# Reworking a Nanobody Interface on a LuxR-Family Regulator

## The starting design and how it sits

The target is a LuxR-family regulatory protein from Shinella, possibly one domain of it. Such proteins typically bind DNA through a helix-turn-helix. The binder is a nanobody of 114 residues, numbered here sequentially along the chain. Everything below about structure or binding is computed, not measured.

Target sequence: MTSTTQCPLPARLIEIVSLIADGLSAKEIAKRLGISPTTINNYIATAMAITGVHRSTALVATALRKGWIE

Starting nanobody sequence: DVQLQESGGGLVQAGGSLRLSCAASGSVSSFYAMGWWRQAPGKEREFVARILRNGGTKLADSVKGRFTISIDSAENTLALQMNRLKPEDTAVYYCFAIDDNEYWGQGTQVTVSS

This is the structural model for those sequences.
Amino acid sequence: MTSTTQCPLPARLIEIVSLIADGLSAKEIAKRLGISPTTINNYIATAMAITGVHRSTALVATALRKGWIE
Amino acid sequence: DVQLQESGGGLVQAGGSLRLSCAASGSVSSFYAMGWWRQAPGKEREFVARILRNGGTKLADSVKGRFTISIDSAENTLALQMNRLKPEDTAVYYCFAIDDNEYWGQGTQVTVSS
Repeated sequence: MTSTTQCPLPARLIEIVSLIADGLSAKEIAKRLGISPTTINNYIATAMAITGVHRSTALVATALRKGWIE
Repeated sequence: DVQLQESGGGLVQAGGSLRLSCAASGSVSSFYAMGWWRQAPGKEREFVARILRNGGTKLADSVKGRFTISIDSAENTLALQMNRLKPEDTAVYYCFAIDDNEYWGQGTQVTVSS
């Protein structure tokens, strides 16, 4: 069976992963999105927990493998 | 331990073209993403372009239609083709790459004279 491409991450978390792939730091992402760096770090931690990865850059790898960003 | 080295910068007249290259000490195909940022004196750094391992590209609005980002597998380099250059493109251009870590080059100067 082909795998579903349904993304378990909310759209906001995918947006953050895309910005990580653009080379933004958490502080720059926070400024871009108009929210606190603490909130960004919590979103990243949530995404890592959902996807089972241990580094924020690994979110990019997972998103690429699953087709969540392009 | 990855090293990135930019080349191809220089002085060019407005309307001209330059091609920047970024060589990596490892295979460029192994990174999740590679790209370019730039910084002009007295300004904050600015996103220019990036390419994902799946081939997806993104360019800043200010360079769309003039710049092209690509991977040159034969040369094992990331490239940025810059056409119709304007004085406002004058900056130091930095290459970046992402695997489990983030890597940045030391930059190459691009100067566009009117």

In the modelled complex, the nanobody covers a patch made of helix and loop residues. The binder's Y32, in CDR1, lies against the target's V60, A61 and L64, and L52, in CDR2, rests on L64, I69 and E70. Next to this nonpolar area is an acidic one. Binder residues R50 and K58 both form salt bridges with the target's D22, while the framework residues R45 and E44 pair with E28 and K31. N54 packs on L64 and hydrogen-bonds to the backbone of I69.

CDR3 covers the rest. F96 sits over D22 and G23, I98 over A21 and T57, and the stretch from D99 to N101 hydrogen-bonds with T57 and R55. Framework residues W37 and F47 add contacts around D22 and L24.

## A33V

A33 is in CDR1, where its small side chain makes only slight contact with the target's A21. The edit A33→V adds a little nonpolar bulk.

Predicted affinity is essentially unchanged, and the starting design remains the best design so far. V33 grazes A21, V60 and L64, and neighboring Y32 gains packing and a hydrogen bond with R65. In exchange, R50 loses its packing on D22, L52 its packing on I69, and D99 its backbone hydrogen bond to T57. These gains and losses may roughly cancel.

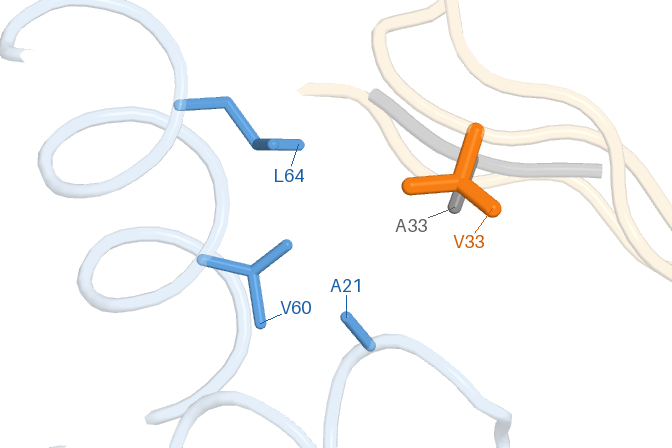
A33→V in close-up, with the old side chain in gray, the new one in orange and target residues A21, V60 and L64 in blue. In every panel, a dashed line is a polar contact in that particular model; a bond that most other predictions lack is treated as absent in the text.

## R50H, R53F and K58R

This mutant changes three CDR2 residues: R50→H, R53→F and K58→R. R50 packs on D22, forms a salt bridge with it and hydrogen-bonds to the backbone of E70. K58 also packs on and pairs with D22, while R53 only brushes L64.

Predicted affinity decreases sharply, so none of the three edits is kept. The model offers no trustworthy placement for the new side chains. Histidine is shorter than arginine and often uncharged, so a weaker link to D22 is a plausible cause. Still, the edits came together and their shares can't be separated.

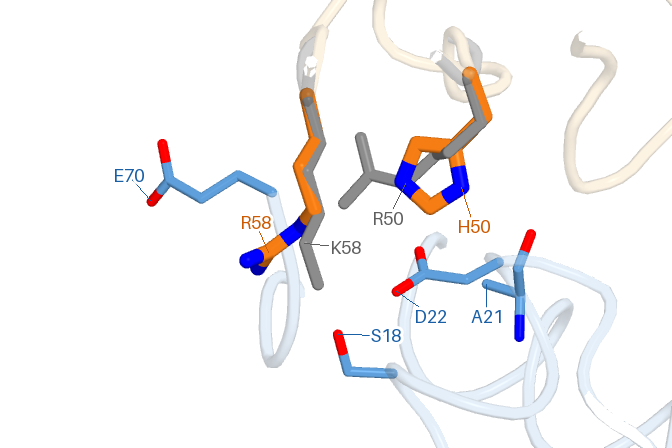
R50→H and K58→R laid onto the earlier design's pose, with target residues S18, A21, D22 and E70.

## F96R and D100Y

Both edits fall in CDR3. F96→R replaces an aromatic ring that packs on D22 and G23. D100→Y changes a residue whose backbone, rather than its side chain, hydrogen-bonds to R55 and T57.

The result is a large decrease in predicted affinity, and the best design so far stands. No reliable pose emerges, so there are no new contacts to interpret. Losing the ring at 96 or adding bulk at 100 could each be responsible, and this mutant doesn't tell them apart.

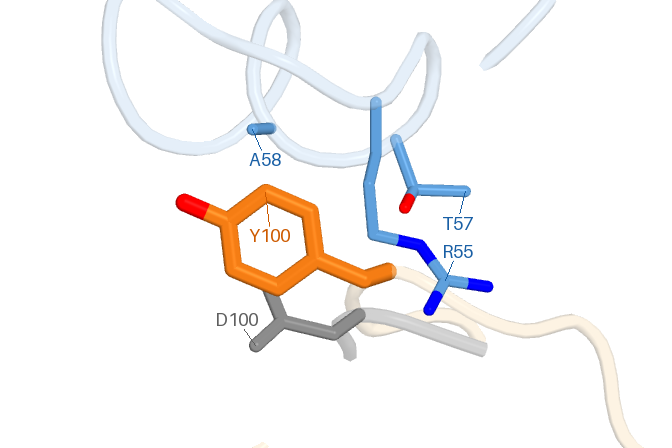
D100→Y laid onto the earlier design's pose, with target residues R55, T57 and A58.

## N54V

N54, in CDR2, does two jobs: it packs on L64, and its side chain hydrogen-bonds to the backbone of I69. The single edit N54→V swaps the polar amide for a nonpolar group.

Predicted affinity drops steeply, and N54 is retained. The modelled complex is too uncertain to show where V54 would go. Valine's side chain can't form a hydrogen bond, so the loss of the link to I69 is a likely reason.

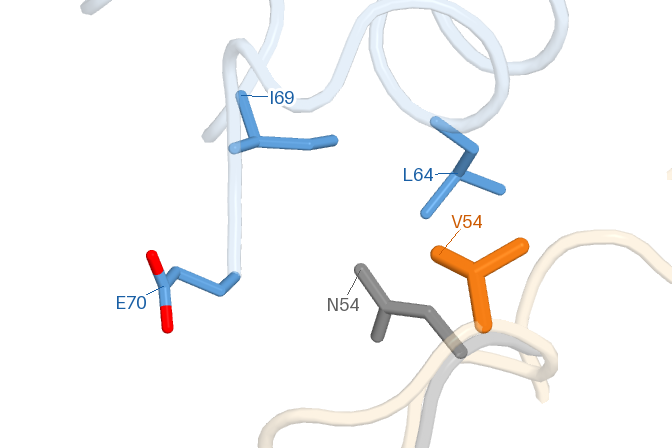
N54→V laid onto the earlier design's pose, with target residues L64, I69 and E70.

## M34L, N54R and K58I

Three edits are combined here. M34→L alters a CDR1 residue with no steady contact with the target. N54→R replaces the asparagine that packs on L64 and bonds to the backbone of I69, and K58→I replaces the lysine paired with D22.

Predicted affinity decreases, though less drastically than for N54→V, and all three edits are dropped. Again the pose can't be relied on. Isoleucine has no charge to offer D22, which probably hurts, but the contributions of the three edits remain mixed.

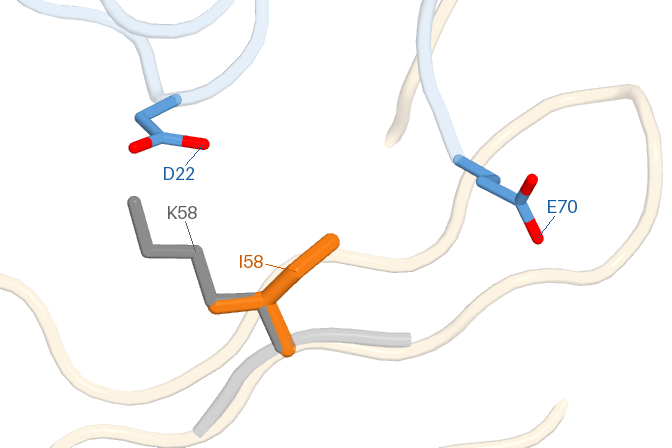
K58→I laid onto the earlier design's pose, with target residues D22 and E70.

## A33D

This mutant returns to A33, which makes slight contact with A21. The edit A33→D puts a negative charge there.

This time there is a large decrease in predicted affinity, and A33 stays. The model finds no dependable arrangement for D33. Valine was tolerated at this position, so the problem is probably the charge, placed beside nonpolar A21 and in the neighborhood of acidic D22, rather than any change at all.

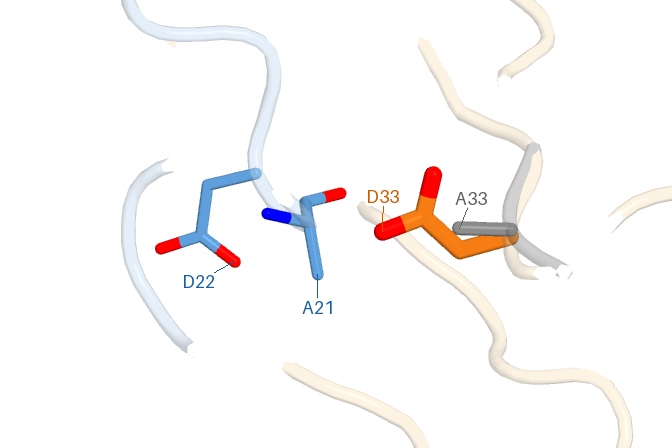
A33→D laid onto the earlier design's pose, with target residues A21 and D22.

## E102V

E102 lies near the end of CDR3 and touches the target's G23 only lightly. The edit E102→V removes its negative charge and leaves a compact nonpolar side chain.

Predicted affinity increases, and E102→V is carried forward into a new best design so far. The contacts explain little of this: V102 makes only a slight touch on T57, and the backbone of D100 loses its hydrogen bond to R55. One possibility is that the glutamate's charge, which had no partner on the target, was a cost.

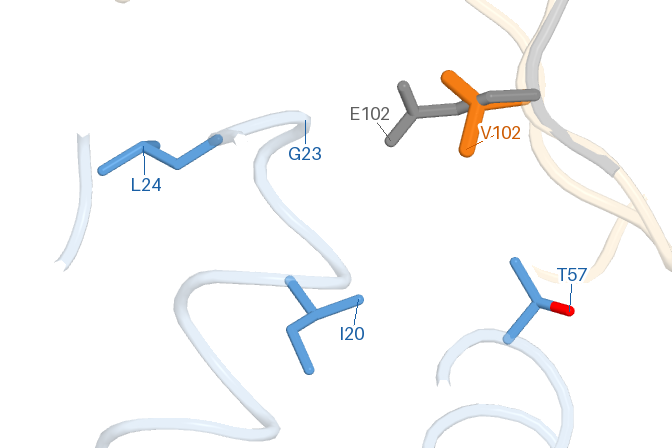
E102→V in close-up, with target residues I20, G23, L24 and T57.

## N54Y, K58L and D99N

With V102 in place, this mutant combines N54→Y, K58→L and D99→N. In the current pose N54 packs on L64, K58 packs on and pairs with D22, and the backbone of D99 hydrogen-bonds to T57.

Predicted affinity falls by a large margin, and the three edits are set aside. No new contacts can be read with confidence. Leucine can't replace lysine's salt bridge with D22, which likely contributes, but the mutant doesn't isolate that effect from the other two.

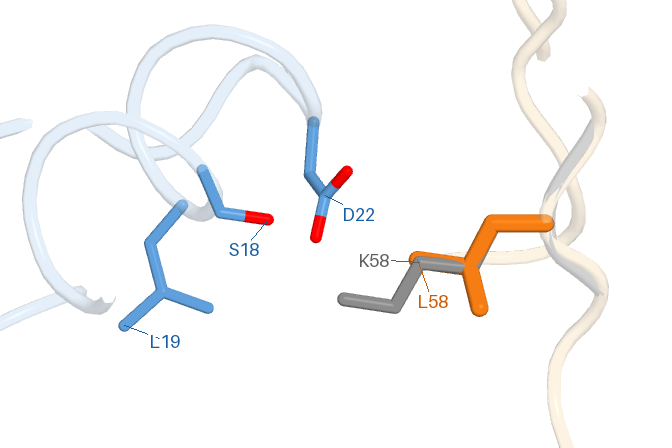
K58→L laid onto the earlier design's pose, with target residues S18, L19 and D22.

## Y32L, F96Y and N101Y

One edit is in CDR1 and two are in CDR3. Y32→L changes a residue packed on A61 and L64. F96→Y adds a hydroxyl to the ring over D22 and G23. N101→Y enlarges a side chain that, in this pose, makes only slight contact with T57.

Predicted affinity increases, and all three edits join E102→V in the best design so far. L32 packs on V60, A61 and L64. Y96 keeps its packing and gains hydrogen bonds to the backbones of A21 and D22, while Y101 packs on R55 and hydrogen-bonds to it. W37 also gains packing on G23. The added contacts plausibly account for the gain, but credit belongs to the set, not to any one edit.

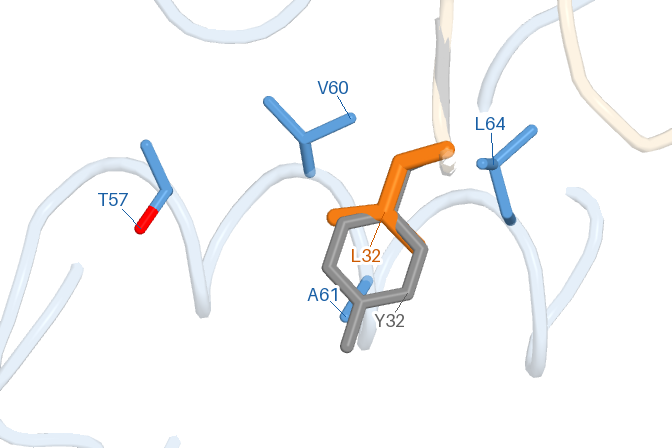
Y32→L in close-up, with target residues T57, V60, A61 and L64.

## L52A and D100A

L52, in CDR2, packs on L64, I69 and E70, and L52→A trims it back. D100→A shortens a CDR3 side chain whose backbone hydrogen-bonds to T57.

Predicted affinity decreases greatly, and both originals are kept. A52 reaches only L64, whereas A100 retains the backbone bond to T57. R50 and N54 pick up some new contacts, but L32 loses L64, W37 loses G23 and R45 loses its bond to the backbone of G23. The smaller nonpolar surface at 52 is the likelier culprit, though the pairing leaves this unproven.

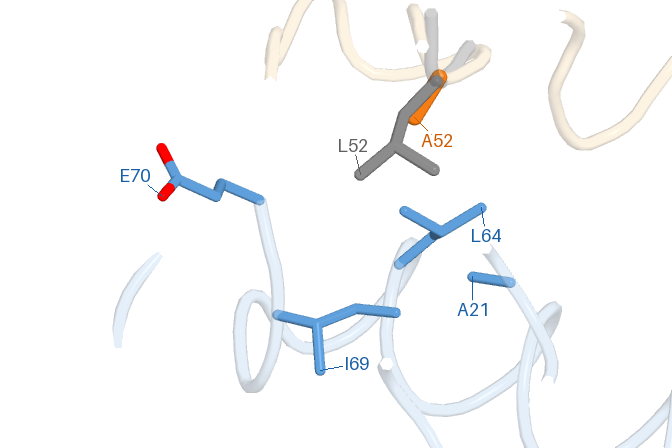
L52→A in close-up, with target residues A21, L64, I69 and E70.

## L32F and R53V

L32 packs on V60, A61 and L64, and L32→F replaces it with a larger aromatic side chain. The accompanying edit, R53→V, removes a charge from a CDR2 residue that only skims L64.

There is a large drop in predicted affinity, and neither edit is adopted. F32 packs on A61 alone, and V53 still only skims L64. Nearby, L52 loses I69 and N54 loses its packing on L64. The phenylalanine may simply fit this nonpolar patch less well than leucine, though R53→V could share the blame.

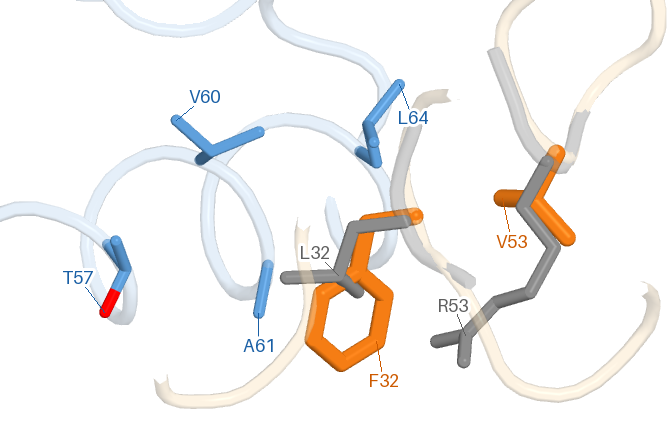
L32→F and R53→V in close-up, with target residues T57, V60, A61 and L64.

## K58Q

K58→Q is tested alone. The lysine packs on D22 and forms a salt bridge with it; glutamine is polar but carries no charge.

Predicted affinity decreases severely, and K58 remains. The pose is too unsure to describe contacts for Q58. Because this is a single edit, it ties the loss to position 58 directly, and the missing positive charge opposite D22 is the natural explanation.

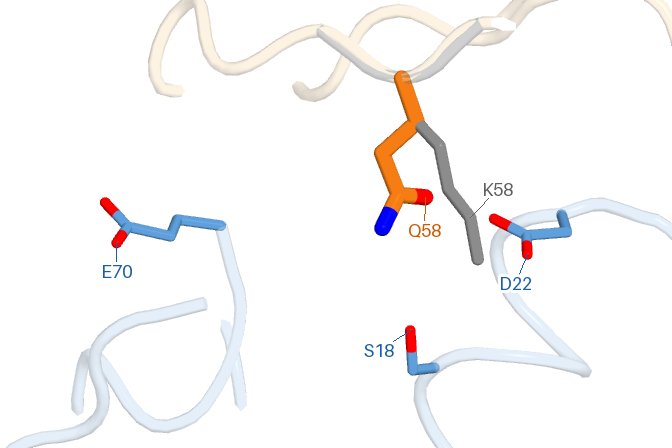
K58→Q laid onto the earlier design's pose, with target residues S18, D22 and E70.

## N54W

N54 packs on L64 and hydrogen-bonds to the backbone of I69. The edit N54→W substitutes a much larger aromatic side chain.

Predicted affinity again falls a long way, and the asparagine is kept. W54 packs on L64 and R65 but has no hydrogen bond to I69. Around it, L32 loses V60, L52 loses I69 and Y101 loses its hydrogen bond to R55. Extra packing doesn't make up for these losses, probably because the bulky ring disturbs its neighbors.

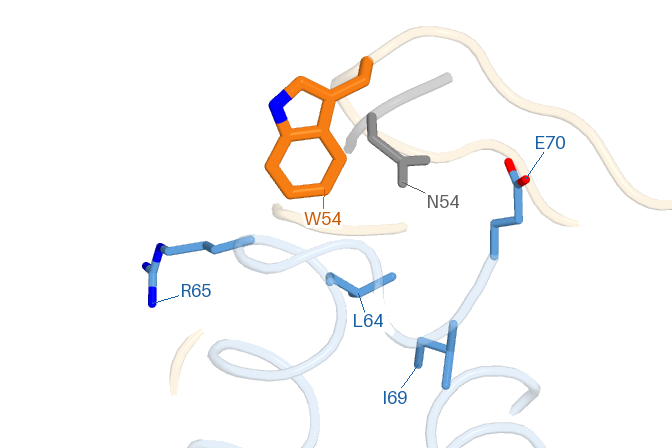
N54→W in close-up, with target residues L64, R65, I69 and E70.

## K58I and Y96F

K58→I removes the charge that pairs with D22. Y96→F removes the hydroxyl from a ring that packs on D22 and G23 and whose side chain hydrogen-bonds to the backbones of A21 and D22.

The outcome is a large decrease in predicted affinity, and K58 and Y96 both stay. No confident contacts are available for either new residue. Losing the charge at 58 may be enough to explain the result, given K58→Q, so the cost of Y96→F by itself stays unknown.

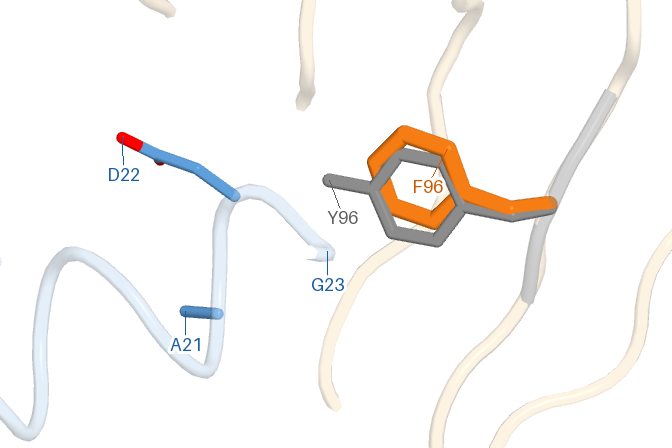
Y96→F laid onto the earlier design's pose, with target residues A21, D22 and G23.

## D99L and D100Q

These neighboring CDR3 edits each remove a negative charge. D99, changed by D99→L, lightly touches T57. D100, changed by D100→Q, hydrogen-bonds to T57 through its backbone.

Predicted affinity increases, and both edits are carried into the best design so far. L99 still touches T57 only lightly. Q100 keeps the backbone bond and adds packing on R55, perhaps because its side chain is longer than aspartate's. That is the clearest visible gain, but the two edits can't be scored separately.

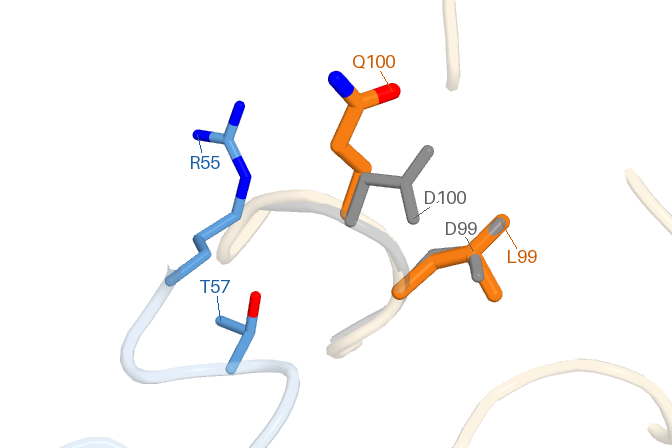
D100→Q and D99→L in close-up, with target residues R55 and T57.

## L52K

L52 packs on L64, I69 and E70. The edit L52→K exchanges its nonpolar side chain for a long, positively charged one.

Predicted affinity decreases markedly, by a large amount, and L52 is kept. The model can't place K52 with confidence. A charge is poorly suited to the nonpolar surface of L64 and I69, and the nearby acidic E70 evidently doesn't compensate in the prediction.

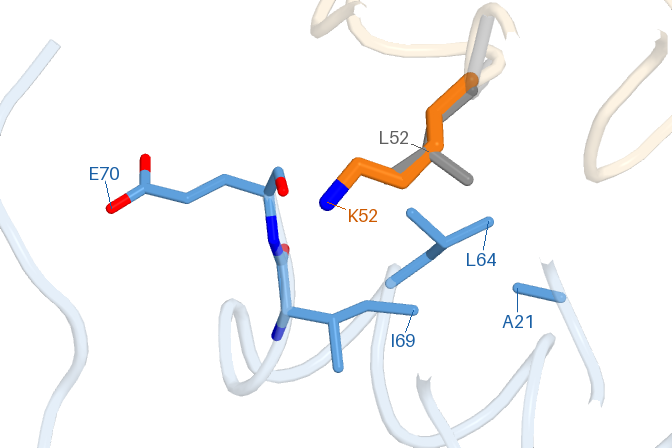
L52→K laid onto the earlier design's pose, with target residues A21, L64, I69 and E70.

## The best design

The best design carries six edits: Y32→L, F96→Y, D99→L, D100→Q, N101→Y and E102→V. Its predicted affinity is far higher than that of the starting design, and its modelled interface is confident.

Best nanobody sequence: DVQLQESGGGLVQAGGSLRLSCAASGSVSSFLAMGWWRQAPGKEREFVARILRNGGTKLADSVKGRFTISIDSAENTLALQMNRLKPEDTAVYYCYAILQYVYWGQGTQVTVSS

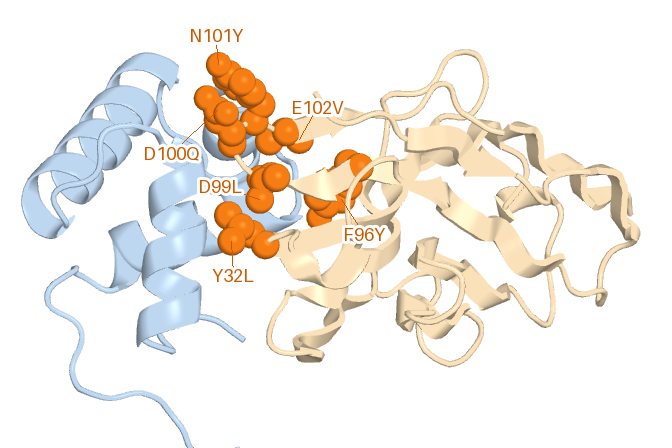
The whole final complex, with the target in pale blue, the binder in pale orange and the side chains that differ from the start as orange spheres.

## What this target wants from a binder

The predictions favor positive charge facing D22. K58 is the best-supported case: K58→Q alone is very costly, and every combination that replaces K58 also loses. R50 makes similar contacts, but it was changed only alongside other residues.

At position 54, they favor asparagine, which packs on L64 and bonds to the backbone of I69. Valine and tryptophan each fail alone, and arginine and tyrosine fail in combinations. Position 52 calls for a nonpolar side chain large enough to cover L64 and I69; lysine fails alone, and alanine fails in a pair.

In CDR1, leucine at 32 suits the V60, A61 and L64 patch, although its benefit came as part of a set. Position 33 tolerates small nonpolar residues but not aspartate.

In CDR3, a tyrosine at 96 can combine packing with hydrogen bonds to the target's backbone, while Y101 and Q100 can pack on R55. These gains came from grouped edits, so their individual worth is uncertain. Valine at 102 is favored on its own, for reasons the contacts leave open.

What to avoid, then, is losing the charge opposite D22, putting charge against the nonpolar patch, or trading N54's compact, polar side chain for bulk.